Our target is the crossover junction endodeoxyribonuclease RuvC from Gammaproteobacteria: MTIVLGIDPGSRMTGFGVVELRNKELHHITHGVLRLGNRPMPVRLRDIFTGVRELIDEHDVDRFAIETSYVGNNPQTAIKLGQARGVAIAAAAMCDLPVAEYSPREIKKTTVGTGNAAKDQVQFMVKTLLGLANEPAHDSADALAVAICDLNASRFSYAADQTIHTP

And here is our starting minibinder: MRIIIEGVIIDVMLVTGDIYQARFEDGDSIFFRANVRTLEIELINGENFSPEDQEYAKRALRAYLEHIR

Predicted structure:
């Protein structure tokens, strides 16, 4: 049984998703958004840190997964994103969790089926793959997708042990 | 489970409930909803893939379902 917290970092809104791999099946636990707004950055960073730590403790999270850092188009936005990202990672590290990073292409490949797929398919596929009643919001859907991506490798680790040739 | 169809390698696994994933060697995947008892198969993300790839993935899933039922 492995429980993964996926994070979609943002300085105004940070998405989260918690997914469990149990008996080789994916199970949704929770998802949502930490709404940080335009408050002073120290307050936002504190709320990200405490929010991530609380999620880890509440759901007995085993692994932390996050999208690979990227250099943004706007230097101020890139700095704030990096701060939010760093604080989320630090919270997971303080809980002694392994931290995994995935590119946007890897995340789309494992959740939508191909790395070249249109981005608007992520919400639909996350809903479908986790059996949700409603499409999650964009930020939480992206966070769930990161968690699914992290669990994907372990789901396929035994596929090669059984092989069938079919006409 | 690994299924080989005319030299094409496709790994098939359950995702959850009645959702299945057929993964090609390059890591791309086609997802299906399927009923193990009736062998009814519904394509979920086929618009991203050629008809040929869809057919290989569907054949792989059918072989998998027949194996596990």
């Amino acid at each position: 049984m492995t429980i993964v917290l996926g994070i979609d970092p943002g300085s105004r809104m940070t998405g989260f998703g918690v997914v469990e791999l149990r008996n080789k099946e994916l199970h949704h636990i929770t998802h949502g958004v930490l709404r940080l707004g335009n408050r002073p950055m120290p307050v936002r960073l504190r709320d990200i840190f405490t929010g991530v730590r609380e999620l880890i403790d509440e759901h007995d999270v085993d692994r932390f997964a996050i999208e690979t850092s990227y250099v943004g188009n706007n230097p101020q936005t890139a700095i704030k994103l990096g701060q939010a990202r760093g604080v989320a990672i630090a919270a997971a590290a303080m809980c002694d969790l392994p931290v995994a990073e995935y590119s946007p292409r890897e995340i789309k490949k494992t959740t939508v089926g191909t790395g070249n797929a249109a981005k608007d398919q992520v919400q639909f596929m996350v809903k479908t793959l986790l059996g949700l009643a409603n499409e999650p919001a964009h930020d939480s859907a992206d966070a769930l997708a990161v968690a699914i991506c992290d669990l994907n490798a372990s789901r396929f680790s035994y596929a090669a042990d059984q092989t069938i040739h079919t006409p | 489970m690994r299924i080989i169809i005319e030299g094409v390698i496709i790994d098939v696994m359950l995702v959850t409930g009645d959702i299945y994933q057929a993964r090609f060697e390059d890591g791309d995947s086609i997802f299906f909803r399927a009923n193990v008892r009736t062998l009814e198969i519904e394509l979920i993300n086929g618009e991203n893939f050629s008809p040929e790839d869809q057919e290989y993935a569907k054949r792989a899933l059918r072989a998998y379902l027949e194996h596990i039922r």

The site takes in the target's strands at E25–L26 and Q162–T166, its helices at K109–V112, Q121–L130 and N152–A160, and nearby loops. Residues numbered above 100 are always the target's, and mutations are always the binder's. Every structure and binding effect here is computed, not measured.

We begin with I4L/N48D. I4 pairs backbones with I164 and T166 and rests on T163 and H165, while N48 touches T114 and hydrogen-bonds to Q121. The result is a looser predicted binder than the starting design. L4 keeps the pairing but leaves T163, and D48 loses its contacts; either could be responsible.

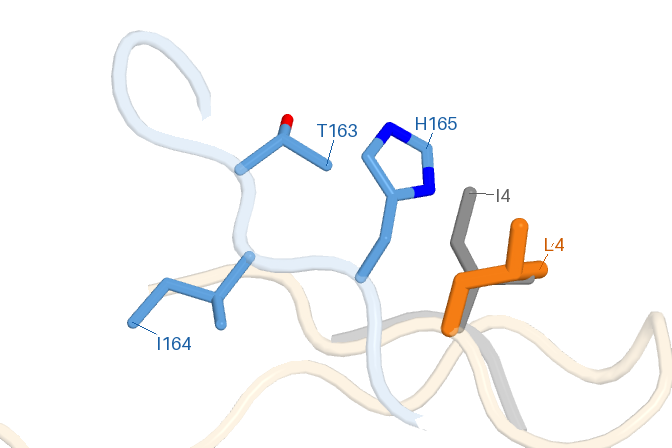
I4L beside the target's T163, I164 and H165, with the old side chain gray, the new one orange and target residues blue. Dashes in these pictures mark polar contacts in a single prediction; the text follows the consensus of the predictions, so the two can differ.

Next is D11E/R33P. D11 lies against F156 and A159, and R33 grazes T128. The pair leaves the modelled hold much looser. E11 retains only F156, and P33 has no steady contact. Proline, lacking a backbone NH, may also disturb its strand.

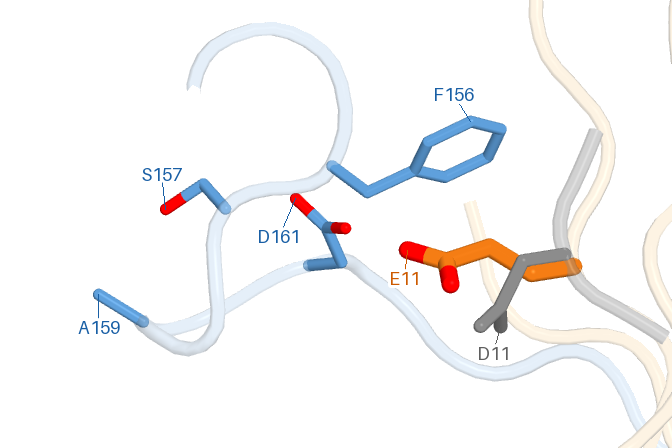
D11E near the target's F156 and A159.

Now R2E/D26E. R2 pairs backbones with A159, Q162 and I164, and the binder's D26 backbone bonds to K109. With these mutations, the design is expected to bind far less avidly. No reliable pose emerges, so we cannot trace the cause.

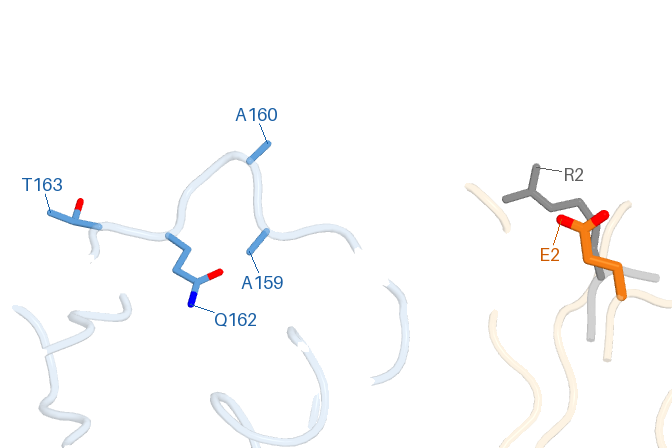
R2E near the target's A159, A160, Q162 and T163.

In D11S/F31L, we change D11 again, along with F31, which sits on M125 and L129. We get a far looser predicted binder, with no trustworthy pose. Leucine may underfill that hydrophobic patch, though S11 could also be responsible.

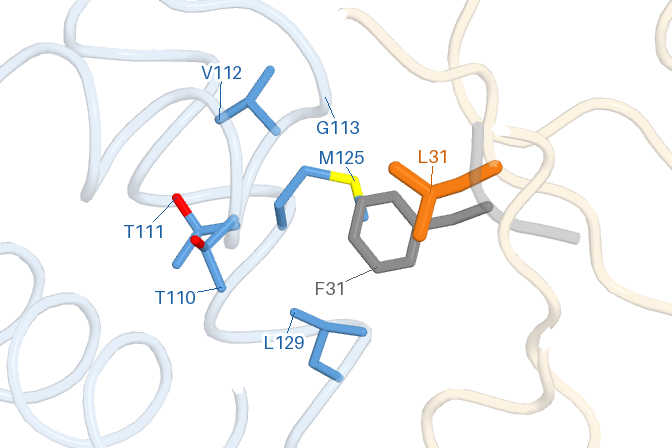
F31L among the target's V112, M125 and L129.

D26N/R59D alters the residue bonded to K109 and the arginine bonded to P167's backbone. The computed hold is much looser, and the binder's placement is uncertain. Aspartate cannot donate arginine's hydrogen bond, which may contribute.

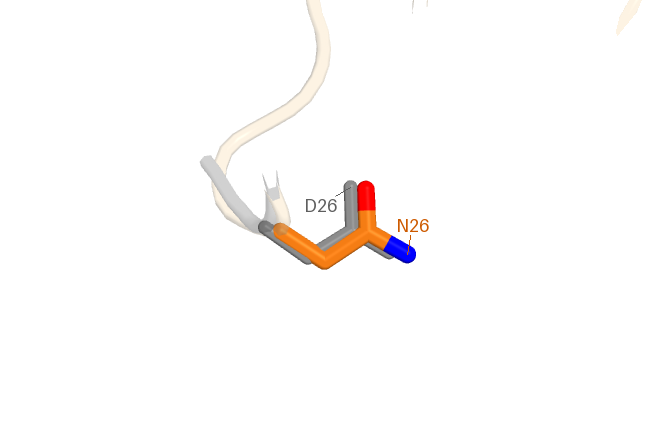
D26N, with no target residue close enough to draw.

Take R2Y/R23V. Besides its strand pairing, R2 leans on A160 and T163, while R23 lies on F156. The models suggest less avid binding. Y2 only skims D161–I164, and V23 loses F156. Weakened strand pairing and shorter reach are both plausible causes.

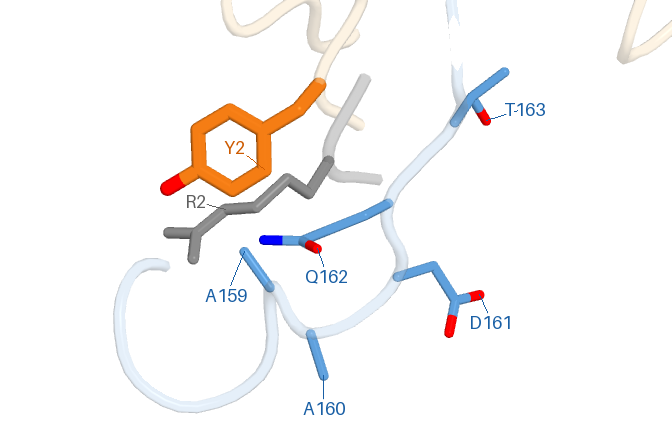
R2Y alongside the target's A159–T163.

This round evaluates E47D, at a loop residue hydrogen-bonded to Q121. The design is predicted to bind about as tightly as the best design so far, which we keep. The shorter D47 loses the bond, so that bond probably contributes little.

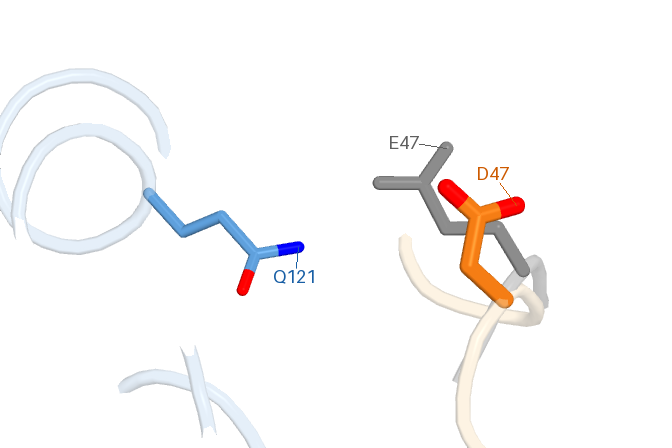
E47D near the target's Q121.

Then comes D11F/N45R. D11 touches F156 and A159, while N45 bonds to V112's backbone and touches M125. The modelled hold loosens. F11 trades A159 for A160, and R45 rests on V112 and M125 without the hydrogen bond. Perhaps the added bulk cannot replace that polar contact.

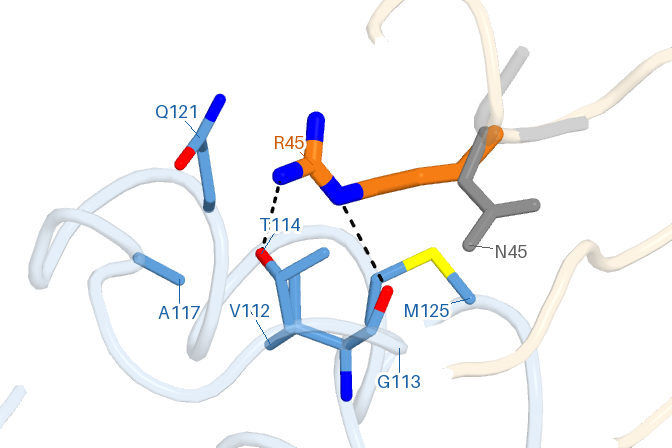
N45R near the target's V112, Q121 and M125.

With M1F, we replace a methionine lying on Q162 and I164. The design is expected to bind less avidly. F1 touches the same residues, so the contacts leave this unexplained.

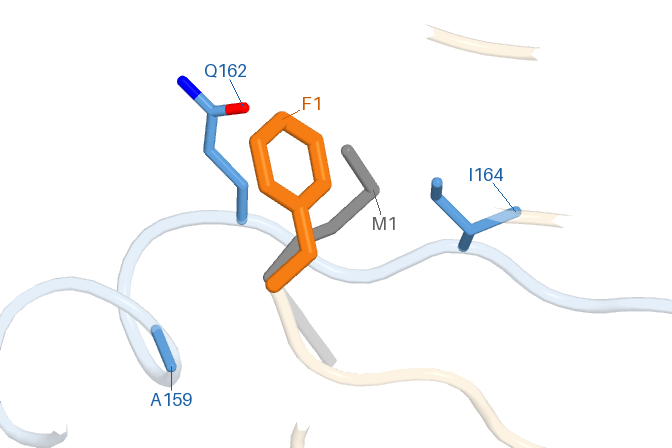
M1F beside the target's Q162 and I164.

We turn to I19F, where isoleucine just brushes T128 and L129. This is a far looser predicted binder, without a dependable pose. There may be no room for a ring here.

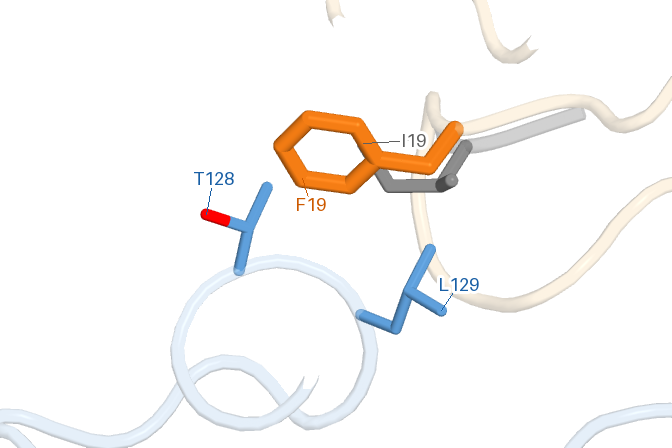
I19F near the target's T128 and L129.

Now T16R/E55S. T16 bonds to the backbone of the target's L26, and E55 has no steady target contact. The pair leaves the computed hold much tighter, giving a new best design so far. R16 bonds to the backbones of T128 and L129 and lies against L130. Its positive tip plausibly suits the carbonyls at this helix end. S55 stays off the target, though we cannot exclude its contribution.

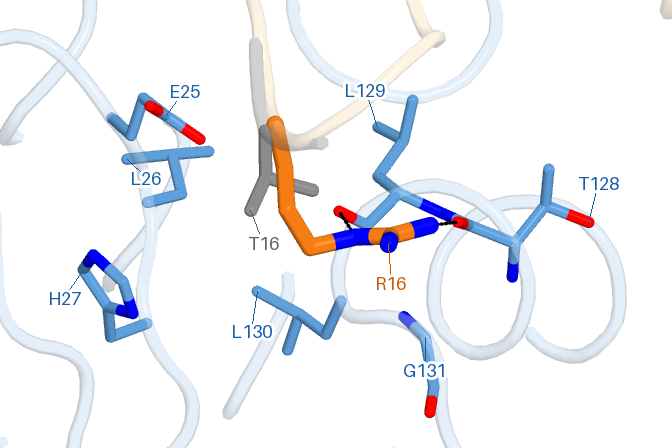
T16R among the target's L26, T128, L129 and L130.

On that design we try I4V/R16G, changing the residue over T163 and H165 and the new arginine. The models point to less avid binding. V4 keeps its strand pairing but loses T163, and G16 merely grazes the target's E25. Losing the helix contacts probably matters, though V4 may too.

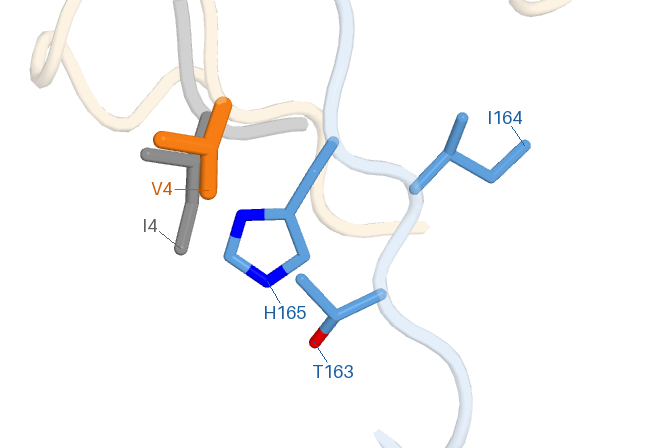
I4V beside the target's T163, I164 and H165.

Next we evaluate L43I, at a strand position with no steady target contact. It yields a tighter predicted binder and becomes the best design so far. I43 makes no steady contact either. Its branched side chain may favor the strand and so steady neighboring I44.

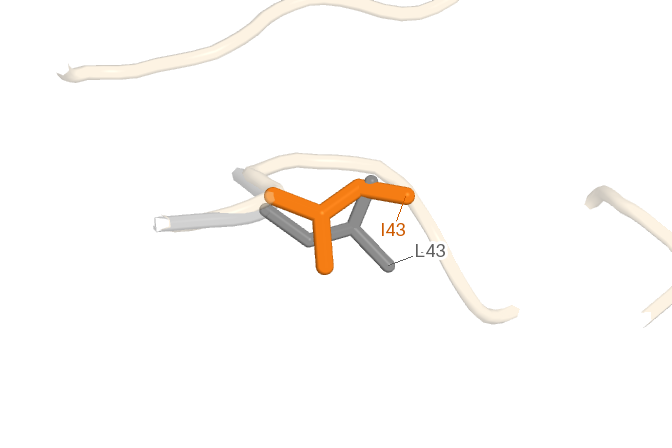
L43I, with no target residue within drawing range.

R16E reverses the charge of the residue bonded to T128 and L129. It leaves the modelled hold much looser. E16 only skims the target's L26 and L129–G131. A carboxylate cannot donate hydrogen bonds to carbonyls, and this lone mutation supports a real role for R16.

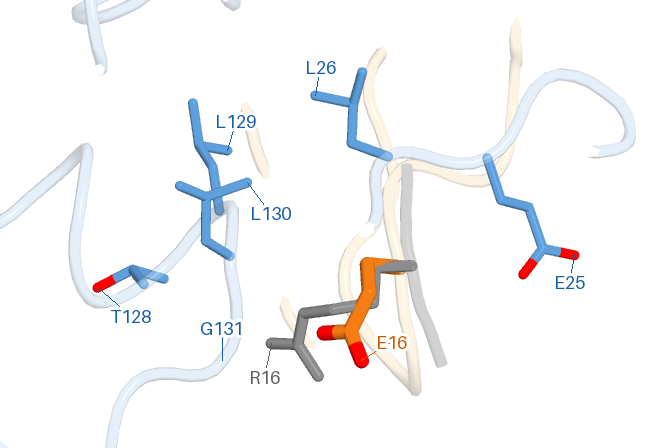
R16E near the target's T128, L129 and L130.

Consider I4R/N45D. I4 pairs with the target's I164 and T166, and N45 bonds to V112's backbone. The design is expected to bind far less avidly. R4 loses steady contact, much of R2's pairing goes too, and D45 touches M125 without the bond. Strand disruption and a missing donor may both count.

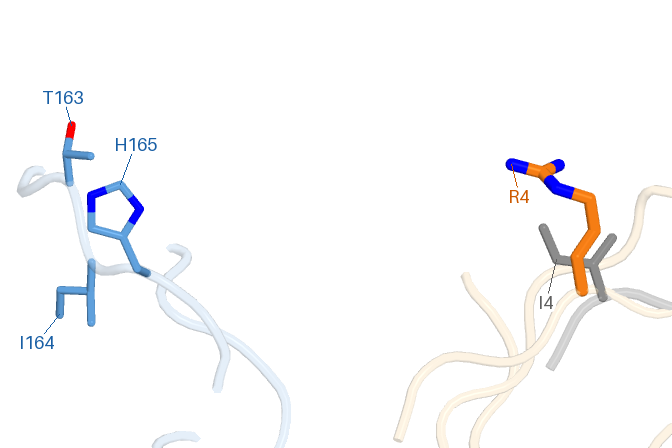
I4R near the target's T163, I164 and H165.

This round tests I5V, where isoleucine lightly touches T166 and P167. The predicted binding is about as tight as for the best design so far, which stays. V5 still brushes T166, suggesting a peripheral position.

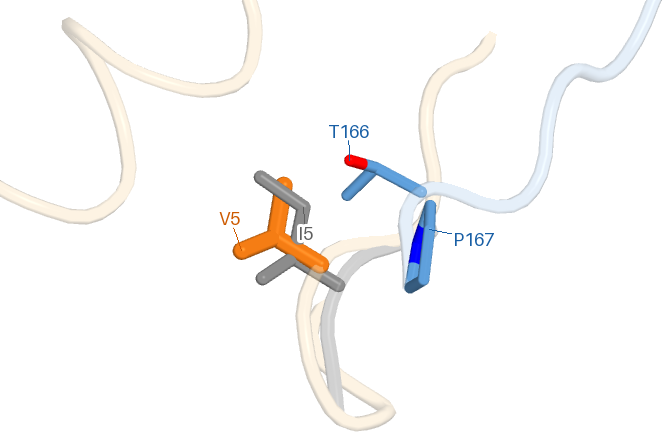
I5V near the target's T166 and P167.

I44V trims a side chain resting on F124, M125 and T128. The computed hold is essentially as it was, so we keep isoleucine. V44 loses T128 but retains F124 and M125, which apparently suffice.

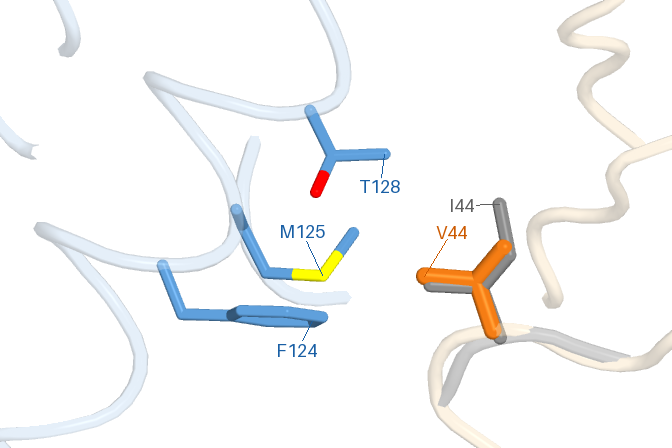
I44V against the target's F124, M125 and T128.

With R23G, we remove the side chain lying on F156. The models indicate less avid binding. G23 hardly reaches the ring, and the binder's Q21 loses its bond to N152. Arginine probably helps by covering the aromatic surface, and glycine may also loosen the strand.

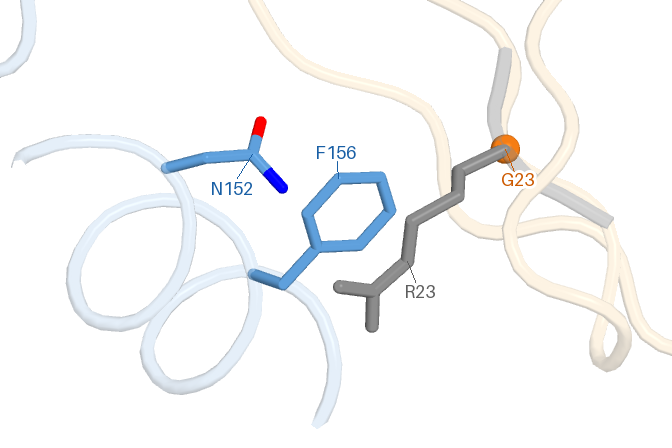
R23G near the target's N152 and F156.

Our best design overall carries T16R/L43I/E55S, with a confidently modelled interface and far tighter predicted binding than the start: MRIIIEGVIIDVMLVRGDIYQARFEDGDSIFFRANVRTLEIEIINGENFSPEDQSYAKRALRAYLEHIR

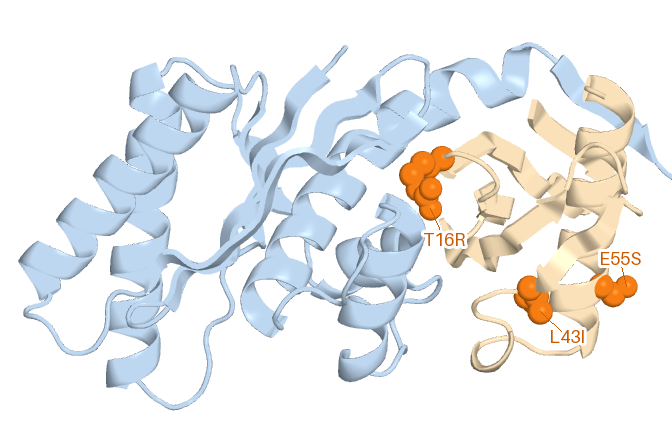
The final complex, target pale blue and binder pale orange, with changed side chains as orange spheres.

So what does this target want? The predictions favor a binder strand pairing with its Q162–T166, with methionine over phenylalanine at position 1. R2 and I4 look worth keeping, although they were only changed in pairs. Most clearly, the predictions favor a long, positive hydrogen-bond donor at 16, reaching the backbones of T128 and L129. They also favor arginine at 23 over F156, and isoleucine at 43, away from the interface.

The modelled interface further relies on hydrophobic side chains at 31 and 44 against the M125 patch, an amide at 45 for V112's backbone, and the binder's D28 opposite K109. Positions 5, 44 and 47 tolerate slight shortening. The predictions argue against a negative charge at 16, an aromatic ring at 19 and glycine at 23.